User: How does this minibinder sit on its target, a DUF6884 domain-containing protein from Bacteroidota?

Target: MGYIVLISCCSKKAKDPCPAKDLYISPLFKKSLDYARKLTSDDKIFILSAKHHLFSLTKEISSYDITLNTMSIQERKNWARIVNCQIEEILKNNQKDDIIVLAGENYREFLDFKGRPVNVPLKGMRIGQMLERLNELINEYYDNDKIS

Starting design: SEEELKRRARIEMVEARKQLDENVAKFDDHDAQELFDLFQEIKELFDEGNYKKSLKFASFFPDMLRMMLKAAAQ

A model of the two together, with the target as the first chain:
């Protein structure tokens, strides 16, 4: 059983162009990536970006200030139309993988996973709750690794 | 004990607010919002009497501040 993990971007970004995995410098993003790497390989971890849509961890990108949190509902629908095409391609190439989404409601609202099971582990949580939950989830995998 | 948790949680909450106030000018409004949101969550938990979670979440604040200060210095 495998997973595809989608992580939303954060507002704070490194100044210089770099791979996406290194661009976002918030604790929430870094913890989300740590958890995702317990579940699956880097090639199955993707970033939801208000500017660049859906892309891989290794894509070289530069800093930007755009966020879905300030978009109108129509703007978010337009954004999602493009992301849904990208999701469909990923689903076609990964037919047995379940989906984990580590992203806020504004990023999730209009996404279509074509009936694939989707888990949203941080749904409805505030930032402290999210950090606590991610620590718990990461520690659960670490403890299991102690027993081979 | 709950009384010890309350005392420790108040100390850490006051320290977090002090650190926020001392550093807020180093961030624009958007960069500071994540720190402010965490502080508000800590305070609300304390005001509700959930001192265990208030203290736990307060322990996240120094790491978040440190990372944001590092980013702001670049």
């Amino acid at each position: 059983m495998g997973y595809i993990v989608l992580i939303s971007c954060c507002s704070k970004k490194a100044k210089d162009p770099c791979p996406a995995k290194d661009l976002y410098i918030s604790p929430l993003f870094k913890k989300s990536l740590d958890y995702a790497r317990k579940l699956t390989s880097d090639d199955k971890i993707f970033i939801l970006s208000a500017k660049h849509h859906l892309f891989s961890l290794t894509k070289e990108i530069s800093s930007y200030d755009i966020t879905l949190n300030t978009m109108s509902i129509q703007e978010r629908k337009n954004w999602a139309r493009i992301v849904n095409c990208q999701i469909e391609e990923i689903l076609k190439n990964n037919q047995k993988d379940d989906i984990i989404v580590l992203a806020g409601e504004n990023y999730r609202e209009f996404l279509d996973f074509k009936g694939r099971p989707v888990n949203v582990p941080l749904k409805g949580m505030r930032i402290g709750q999210m950090l606590e939950r991610l620590n718990e989830l990461i520690n659960e995998y670490y403890d299991n690794d102690k027993i081979s | 004990s709950e009384e010890e948790l309350k005392r420790r949680a108040r100390i850490e909450m006051v320290e977090a607010r002090k650190q926020l106030d001392e550093n807020v000018a180093k961030f624009d409004d958007h960069d500071a919002q994540e720190l402010f949101d965490l502080f508000q969550e800590i305070k609300e938990l304390f005001d509700e009497g959930n001192y265990k979670k208030s203290l736990k979440f307060a322990s996240f604040f120094p790491d978040m501040l440190r990372m944001m200060l590092k980013a702001a210095a670049q």

Advisor: It docks through its second and third helices. Binder E41 hydrogen-bonds to the backbone of target I127, G128 and Q129, while binder L38, F57, F60 and M64 surround that stretch. Salt bridges link binder D31 to target K12, binder E44 to target R126, and binder K53 and K56 to target E132. All structures and outcomes here are computed predictions, not measurements.

User: If the binder acquires D to I at position 37 and E to N at position 41, which way does predicted binding move?

Advisor: Sharply downward, most likely, with no reliable pose. Binder D37 only grazes the target, whereas E41 grips its backbone. The shorter, neutral N may be unable to do that, though either mutation could contribute.

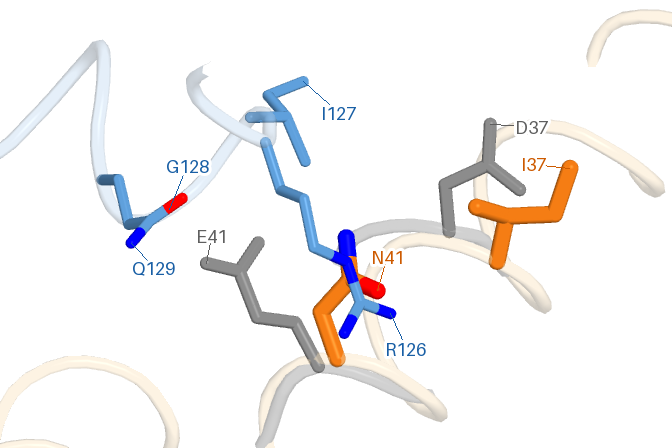
Binder E to N at 41 and D to I at 37, overlaid on the earlier pose near target R126 to Q129, with old side chains gray, new ones orange and target residues blue. Here and below, any dashes link polar atoms that lie close in one sampled model; some don't hold up in repeat predictions, and the text doesn't count them.

User: After F to I at position 60 and A to E at position 71, is it predicted to bind more or less avidly?

Advisor: Far less avidly, the prediction suggests, and no dependable complex emerges. Binder F60 rests against target G128, L131 and E132, and binder A71 against target K12 and I25. A larger, charged residue may fit poorly at 71, but the effects are not separated.

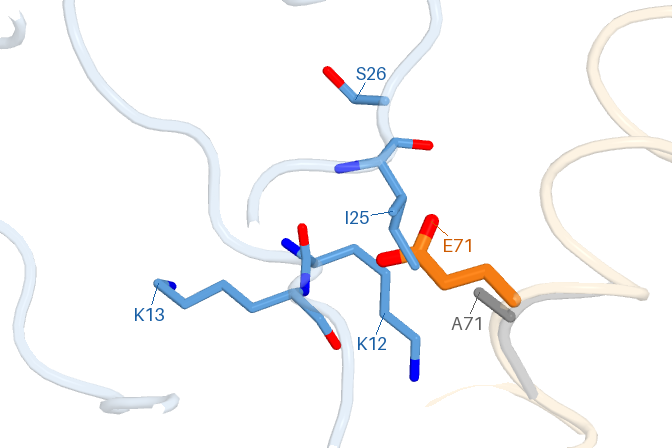
Binder A to E at 71, overlaid on the earlier pose near target K12 and I25.

User: Should I expect E to K at position 41 and A to R at position 71 to boost binding?

Advisor: No, expect a steep decline, with the pose uncertain. K cannot accept backbone hydrogen bonds as binder E41 does, and it brings positive charge toward target R126. R may also crowd position 71.

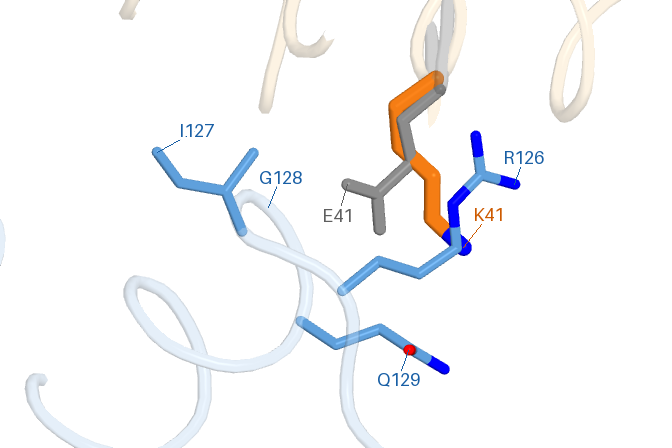
Binder E to K at 41, overlaid on the earlier pose near target R126 to Q129.

User: If I introduce F to P at position 57 and M to G at position 67, does modelled binding go down?

Advisor: Yes, it is predicted to plunge, leaving no credible pose. Binder F57 covers target G128, Q129 and E132, and binder M67 meets target P27 and K30. Both replacements remove nonpolar surface and may destabilize the helix.

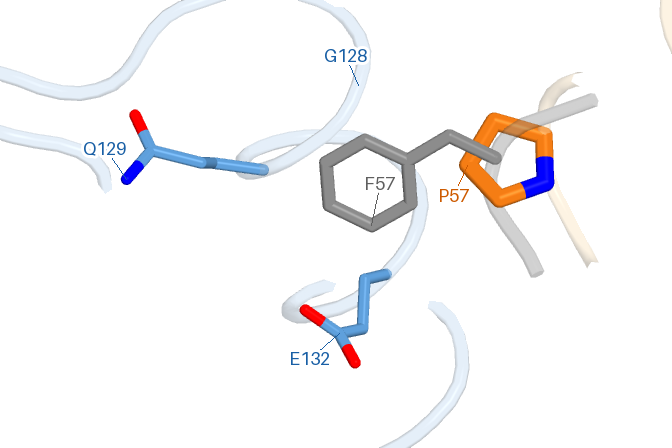
Binder F to P at 57, overlaid on the earlier pose near target G128, Q129 and E132.

User: Can E to Q at position 34 with D to E at position 47 be regarded as beneficial?

Advisor: No, the pair looks inconsequential in the prediction. Binder Q34 still touches target I127, and both it and binder H30 gain hydrogen bonds to target S11, to no evident benefit. Position 47 makes no lasting contact.

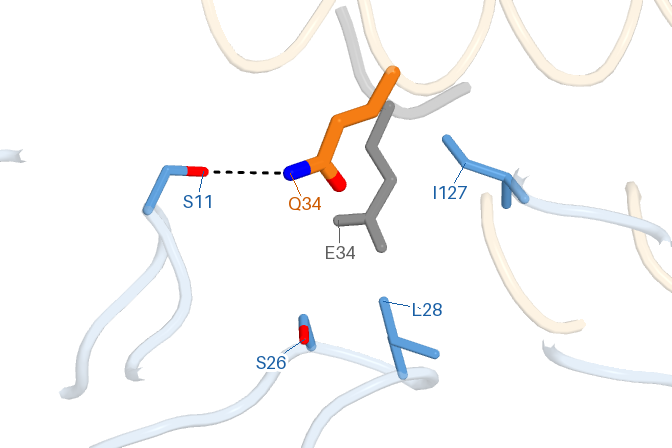
Binder E to Q at 34, near target S11, S26 and I127.

User: If the binder acquires D to P at position 29 and S to G at position 59, where does predicted binding go?

Advisor: Upward, most likely, making this the best design so far. Neither position steadily touches the target, yet binder H30 gains a backbone hydrogen bond with target S11, and binder M67 reaches target I25 and S26. P may stabilize the start of the second helix, but neither mutation is isolated. Both carry forward.

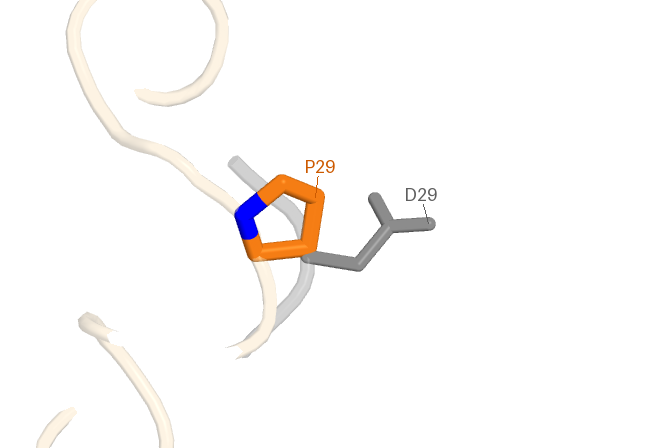
Binder D to P at 29, with no target residue close enough to draw.

User: After L to I at position 38 and K to E at position 56, is binding expected to be more or less avid?

Advisor: Much less avid, as modelled, without a trustworthy pose. Binder K56 pairs with target E132, so E there probably swaps attraction for repulsion. The β-branched I may also fit target I127 less well than binder L38 does.

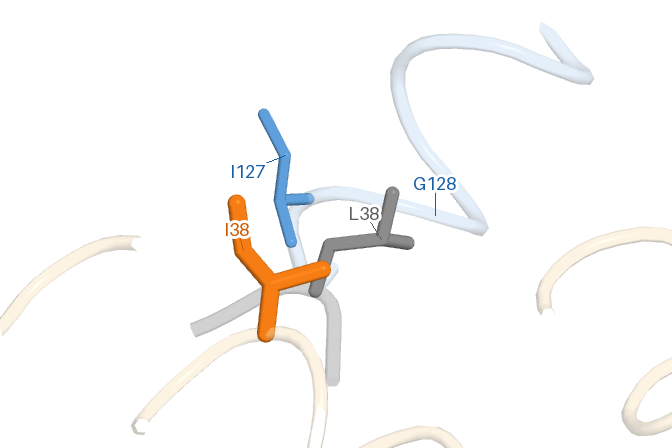
Binder L to I at 38, overlaid on the earlier pose near target I127 and G128.

User: Should I expect E to Q at position 34 and K to E at position 53 to boost binding?

Advisor: No, expect a large decline and no convincing pose. Binder E34 now hydrogen-bonds to target S26, and binder K53 pairs with target E132. Since Q34 is tolerated in the starting design, suspicion leans toward placing an acid beside target E132.

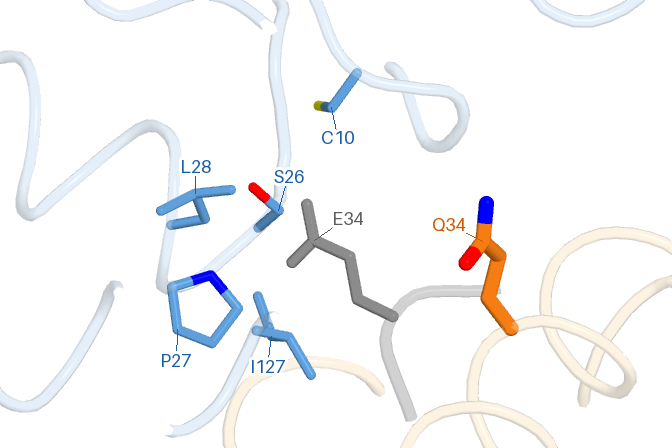
Binder E to Q at 34, overlaid on the earlier pose near target S26 and I127.

User: With D to L at position 37 and M to I at position 64, does computed binding go down?

Advisor: Yes, predicted binding drops. Binder L37 settles against target I127, while position 64 keeps target P27 and trades I127 for L131. The recently gained contacts of binder H30 and M67 disappear, suggesting a less favorable seating.

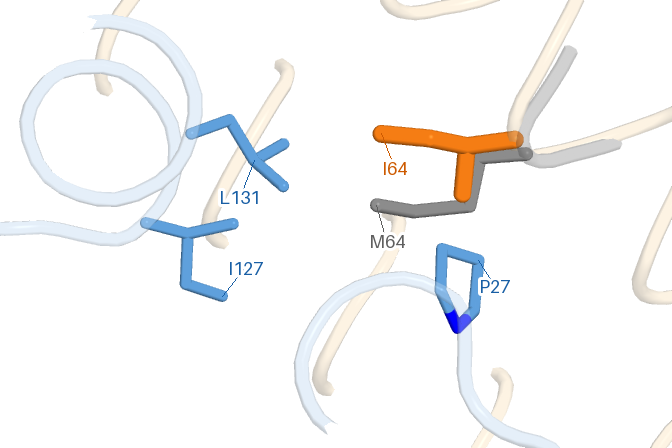
Binder M to I at 64, near target P27, I127 and L131.

User: Is L to I at position 38 with E to D at position 44 beneficial?

Advisor: No, it is predicted to be highly detrimental, with the pose unresolved. The shorter D may miss the salt bridge from binder E44 to target R126. Binder I38 also recurs in a large loss, hinting that shape matters beside target I127.

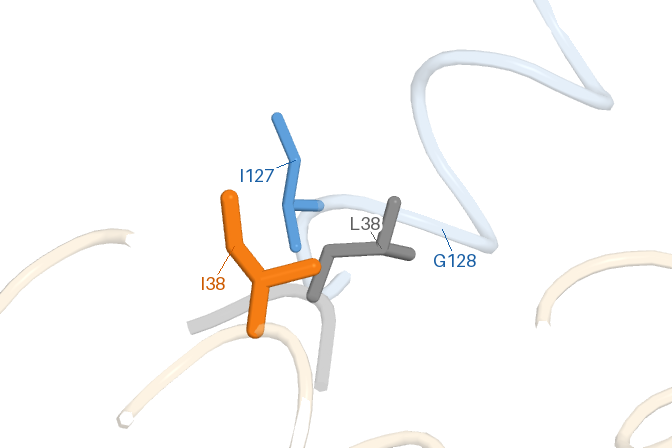
Binder L to I at 38, overlaid on the earlier pose near target I127 and G128.

User: If the best design so far acquires F to I at position 60 and M to A at position 64, which way does predicted binding move?

Advisor: Upward, most likely, and both mutations carry forward. Binder I60 keeps target L131 and E132 but leaves G128, while binder A64 keeps target P27 but leaves I127. Smaller side chains may let the helices settle differently: binder E34 gains a hydrogen bond to the backbone of target L28, binder D31 reaches target I25, and binder M67 reaches target K31. The gain comes despite losing the salt bridges of binder D31 and K53 and the hydrogen bond of H30. Evidently I60 can work, so the earlier loss may reflect its partner, binder E71.

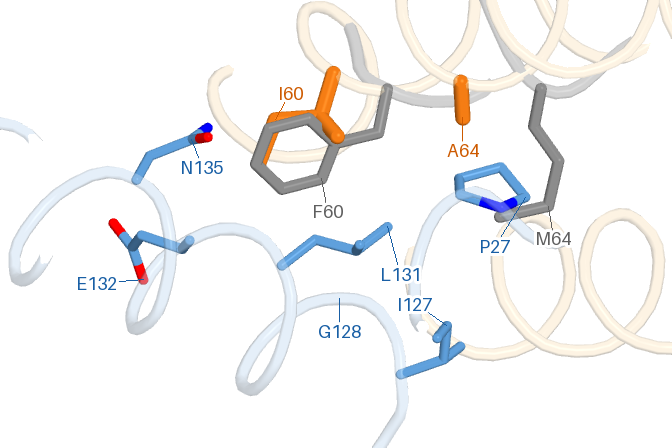
Binder F to I at 60 and M to A at 64, near target P27, I127, L131 and E132.

User: After H to E at position 30 and E to Q at position 34, is it predicted to bind more or less avidly?

Advisor: Less avidly, according to the prediction. Binder H30 lies against target C10, whereas E30 only brushes target S11. Binder Q34 keeps the backbone bond to target L28 but loses the hydrogen bond to target S26 and the close fit along S26 to L28.

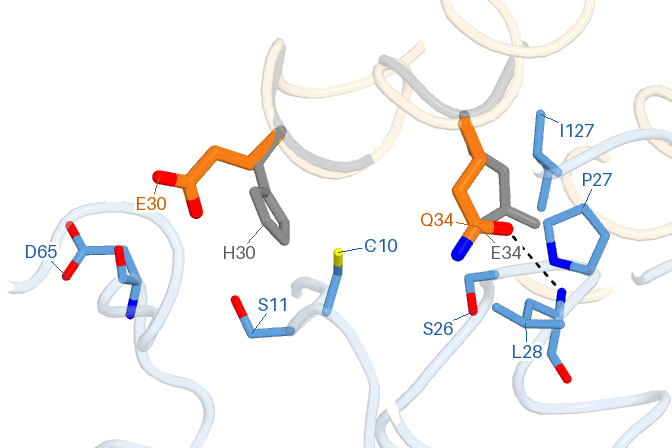
Binder E to Q at 34 and H to E at 30, near target C10, S11 and S26 to L28.

User: Should I expect a boost from R to K at position 17 and E to Q at position 34?

Advisor: No, expect a decline. Binder position 17 lies away from the interface. Binder Q34 keeps its hydrogen bonds but sits less snugly along target S26 to L28, suggesting that this adjusted pose prefers E.

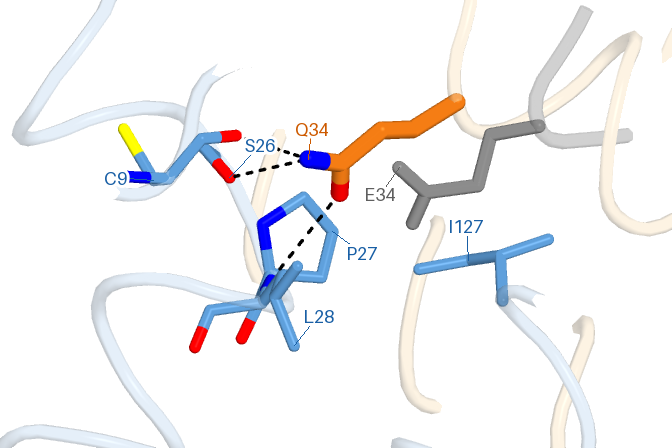
Binder E to Q at 34, near target S26 to L28 and I127.

User: If I introduce D to A at position 31 and E to Q at position 34, does modelled binding go down?

Advisor: Yes, it is predicted to fall steeply. Binder A31 still touches target I25 but cannot make D31's hydrogen bond to target S11. Binder Q34 loses its hold on target P27 and L28, so neighboring attachments weaken together.

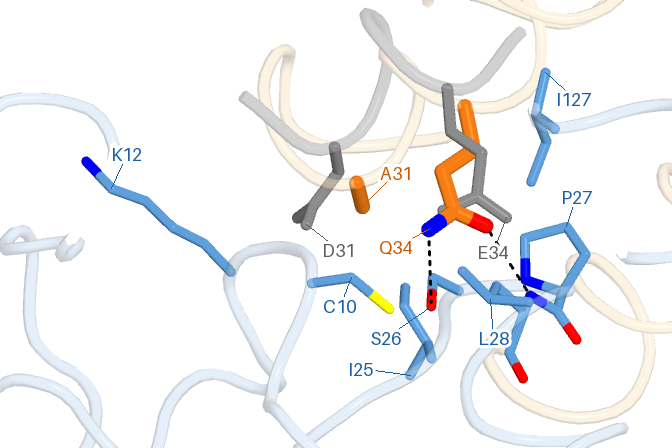
Binder E to Q at 34 and D to A at 31, near target I25 to L28.

User: Can D to A at position 31 with D to E at position 47 be regarded as beneficial?

Advisor: No, it is predicted to be inconsequential. Binder position 47 stays off the interface, and the hydrogen bonds from binder D31 to target S11 and binder E34 to target L28 vanish without evident cost. The preceding loss therefore probably involves Q34, perhaps compounded by A31.

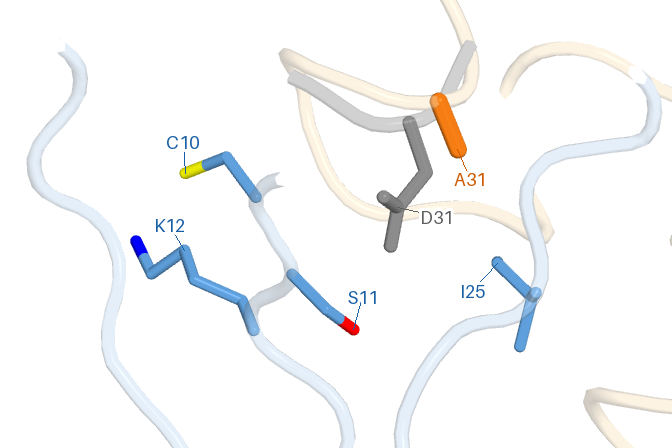
Binder D to A at 31, near target S11 and I25.

User: With E to Q at position 34 and Q to R at position 40, where does predicted binding go?

Advisor: Downward, most likely. Binder Q34 loses the hydrogen bond to target S26, binder R40 gives up Q40's faint contact with target R126, and binder M67 leaves target P27. This again suggests a preference for E34.

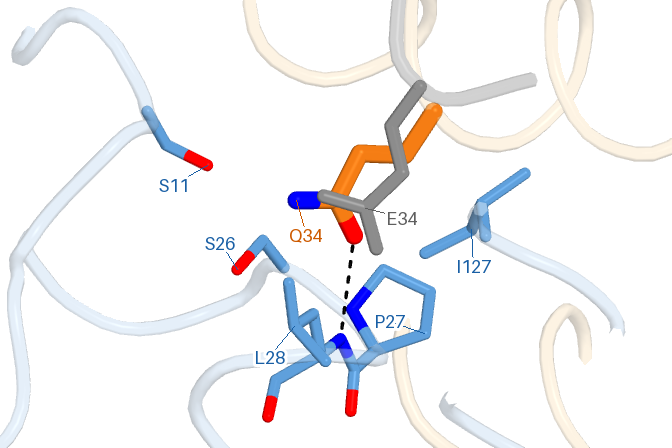
Binder E to Q at 34, near target S26 to L28 and I127.

User: After L to F at position 38 and E to M at position 44, is binding expected to be more or less avid?

Advisor: Far less avid, as modelled, with no reliable pose. F may be too bulky where binder L38 meets target I127, and neutral M cannot form a salt bridge with target R126. Either could be responsible.

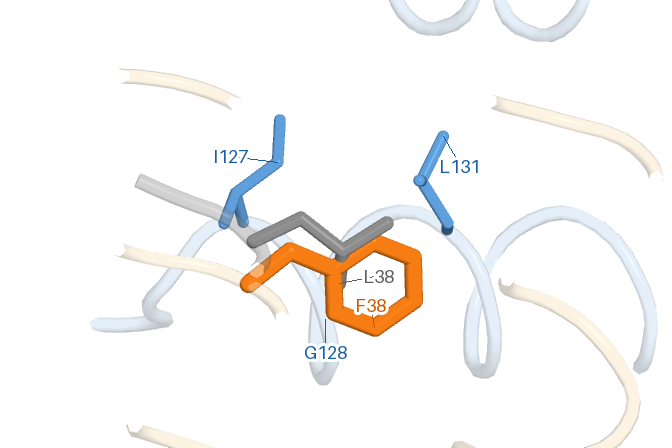
Binder L to F at 38, near target I127, G128 and L131.

User: Should I expect E to F at position 34 and E to K at position 41 to boost binding?

Advisor: No, expect a severe decline and no dependable complex. Binder E34 hydrogen-bonds to target S26 and L28, and binder E41 to the backbone of target I127 to Q129. Neither F nor K can accept those bonds, which probably explains the loss.

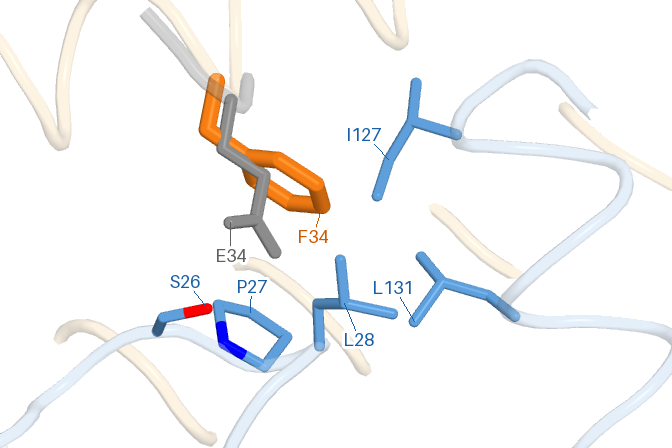
Binder E to F at 34, overlaid on the earlier pose near target S26 to L28 and I127.

User: Which design is best overall?

Advisor: The one combining D to P at position 29, S to G at position 59, F to I at position 60 and M to A at position 64. It is predicted to bind far better than the start, with a confidently modelled interface.

Final design: SEEELKRRARIEMVEARKQLDENVAKFDPHDAQELFDLFQEIKELFDEGNYKKSLKFAGIFPDALRMMLKAAAQ

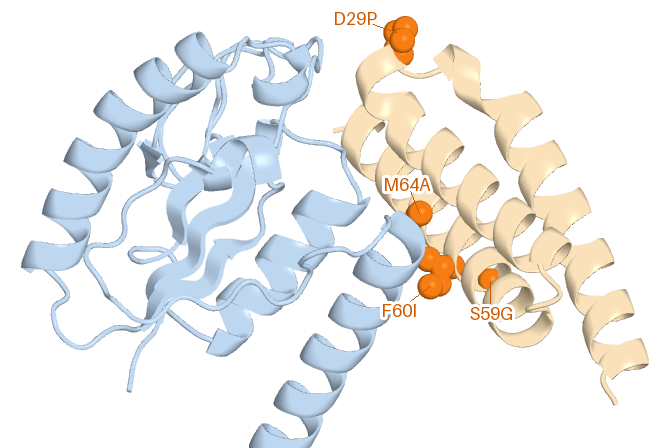
The final complex, with the target pale blue, the binder pale orange and side chains that differ from the start as orange spheres.

User: What does this target want from a binder?

Advisor: The predictions favor E at binder positions 34 and 41, hydrogen-bonding to target S26 and the backbone at L28 and I127 to Q129. They favor complementary charges, with binder E44 facing target R126 and binder K56 facing target E132. Nonpolar contact comes from binder L38 against target I127, binder F57 over target G128, and binder M67 against target P27, alongside the smaller pair I60 and A64. The binder's P29 and G59 appear to help indirectly, while positions 31 and 47 look tolerant.

The predictions argue against replacing binder E34, E41, L38 or E44, placing acids near target E132, putting long charged residues at 71, or introducing P at 57 with G at 67. Because the mutations come in pairs, each single-position preference remains an inference.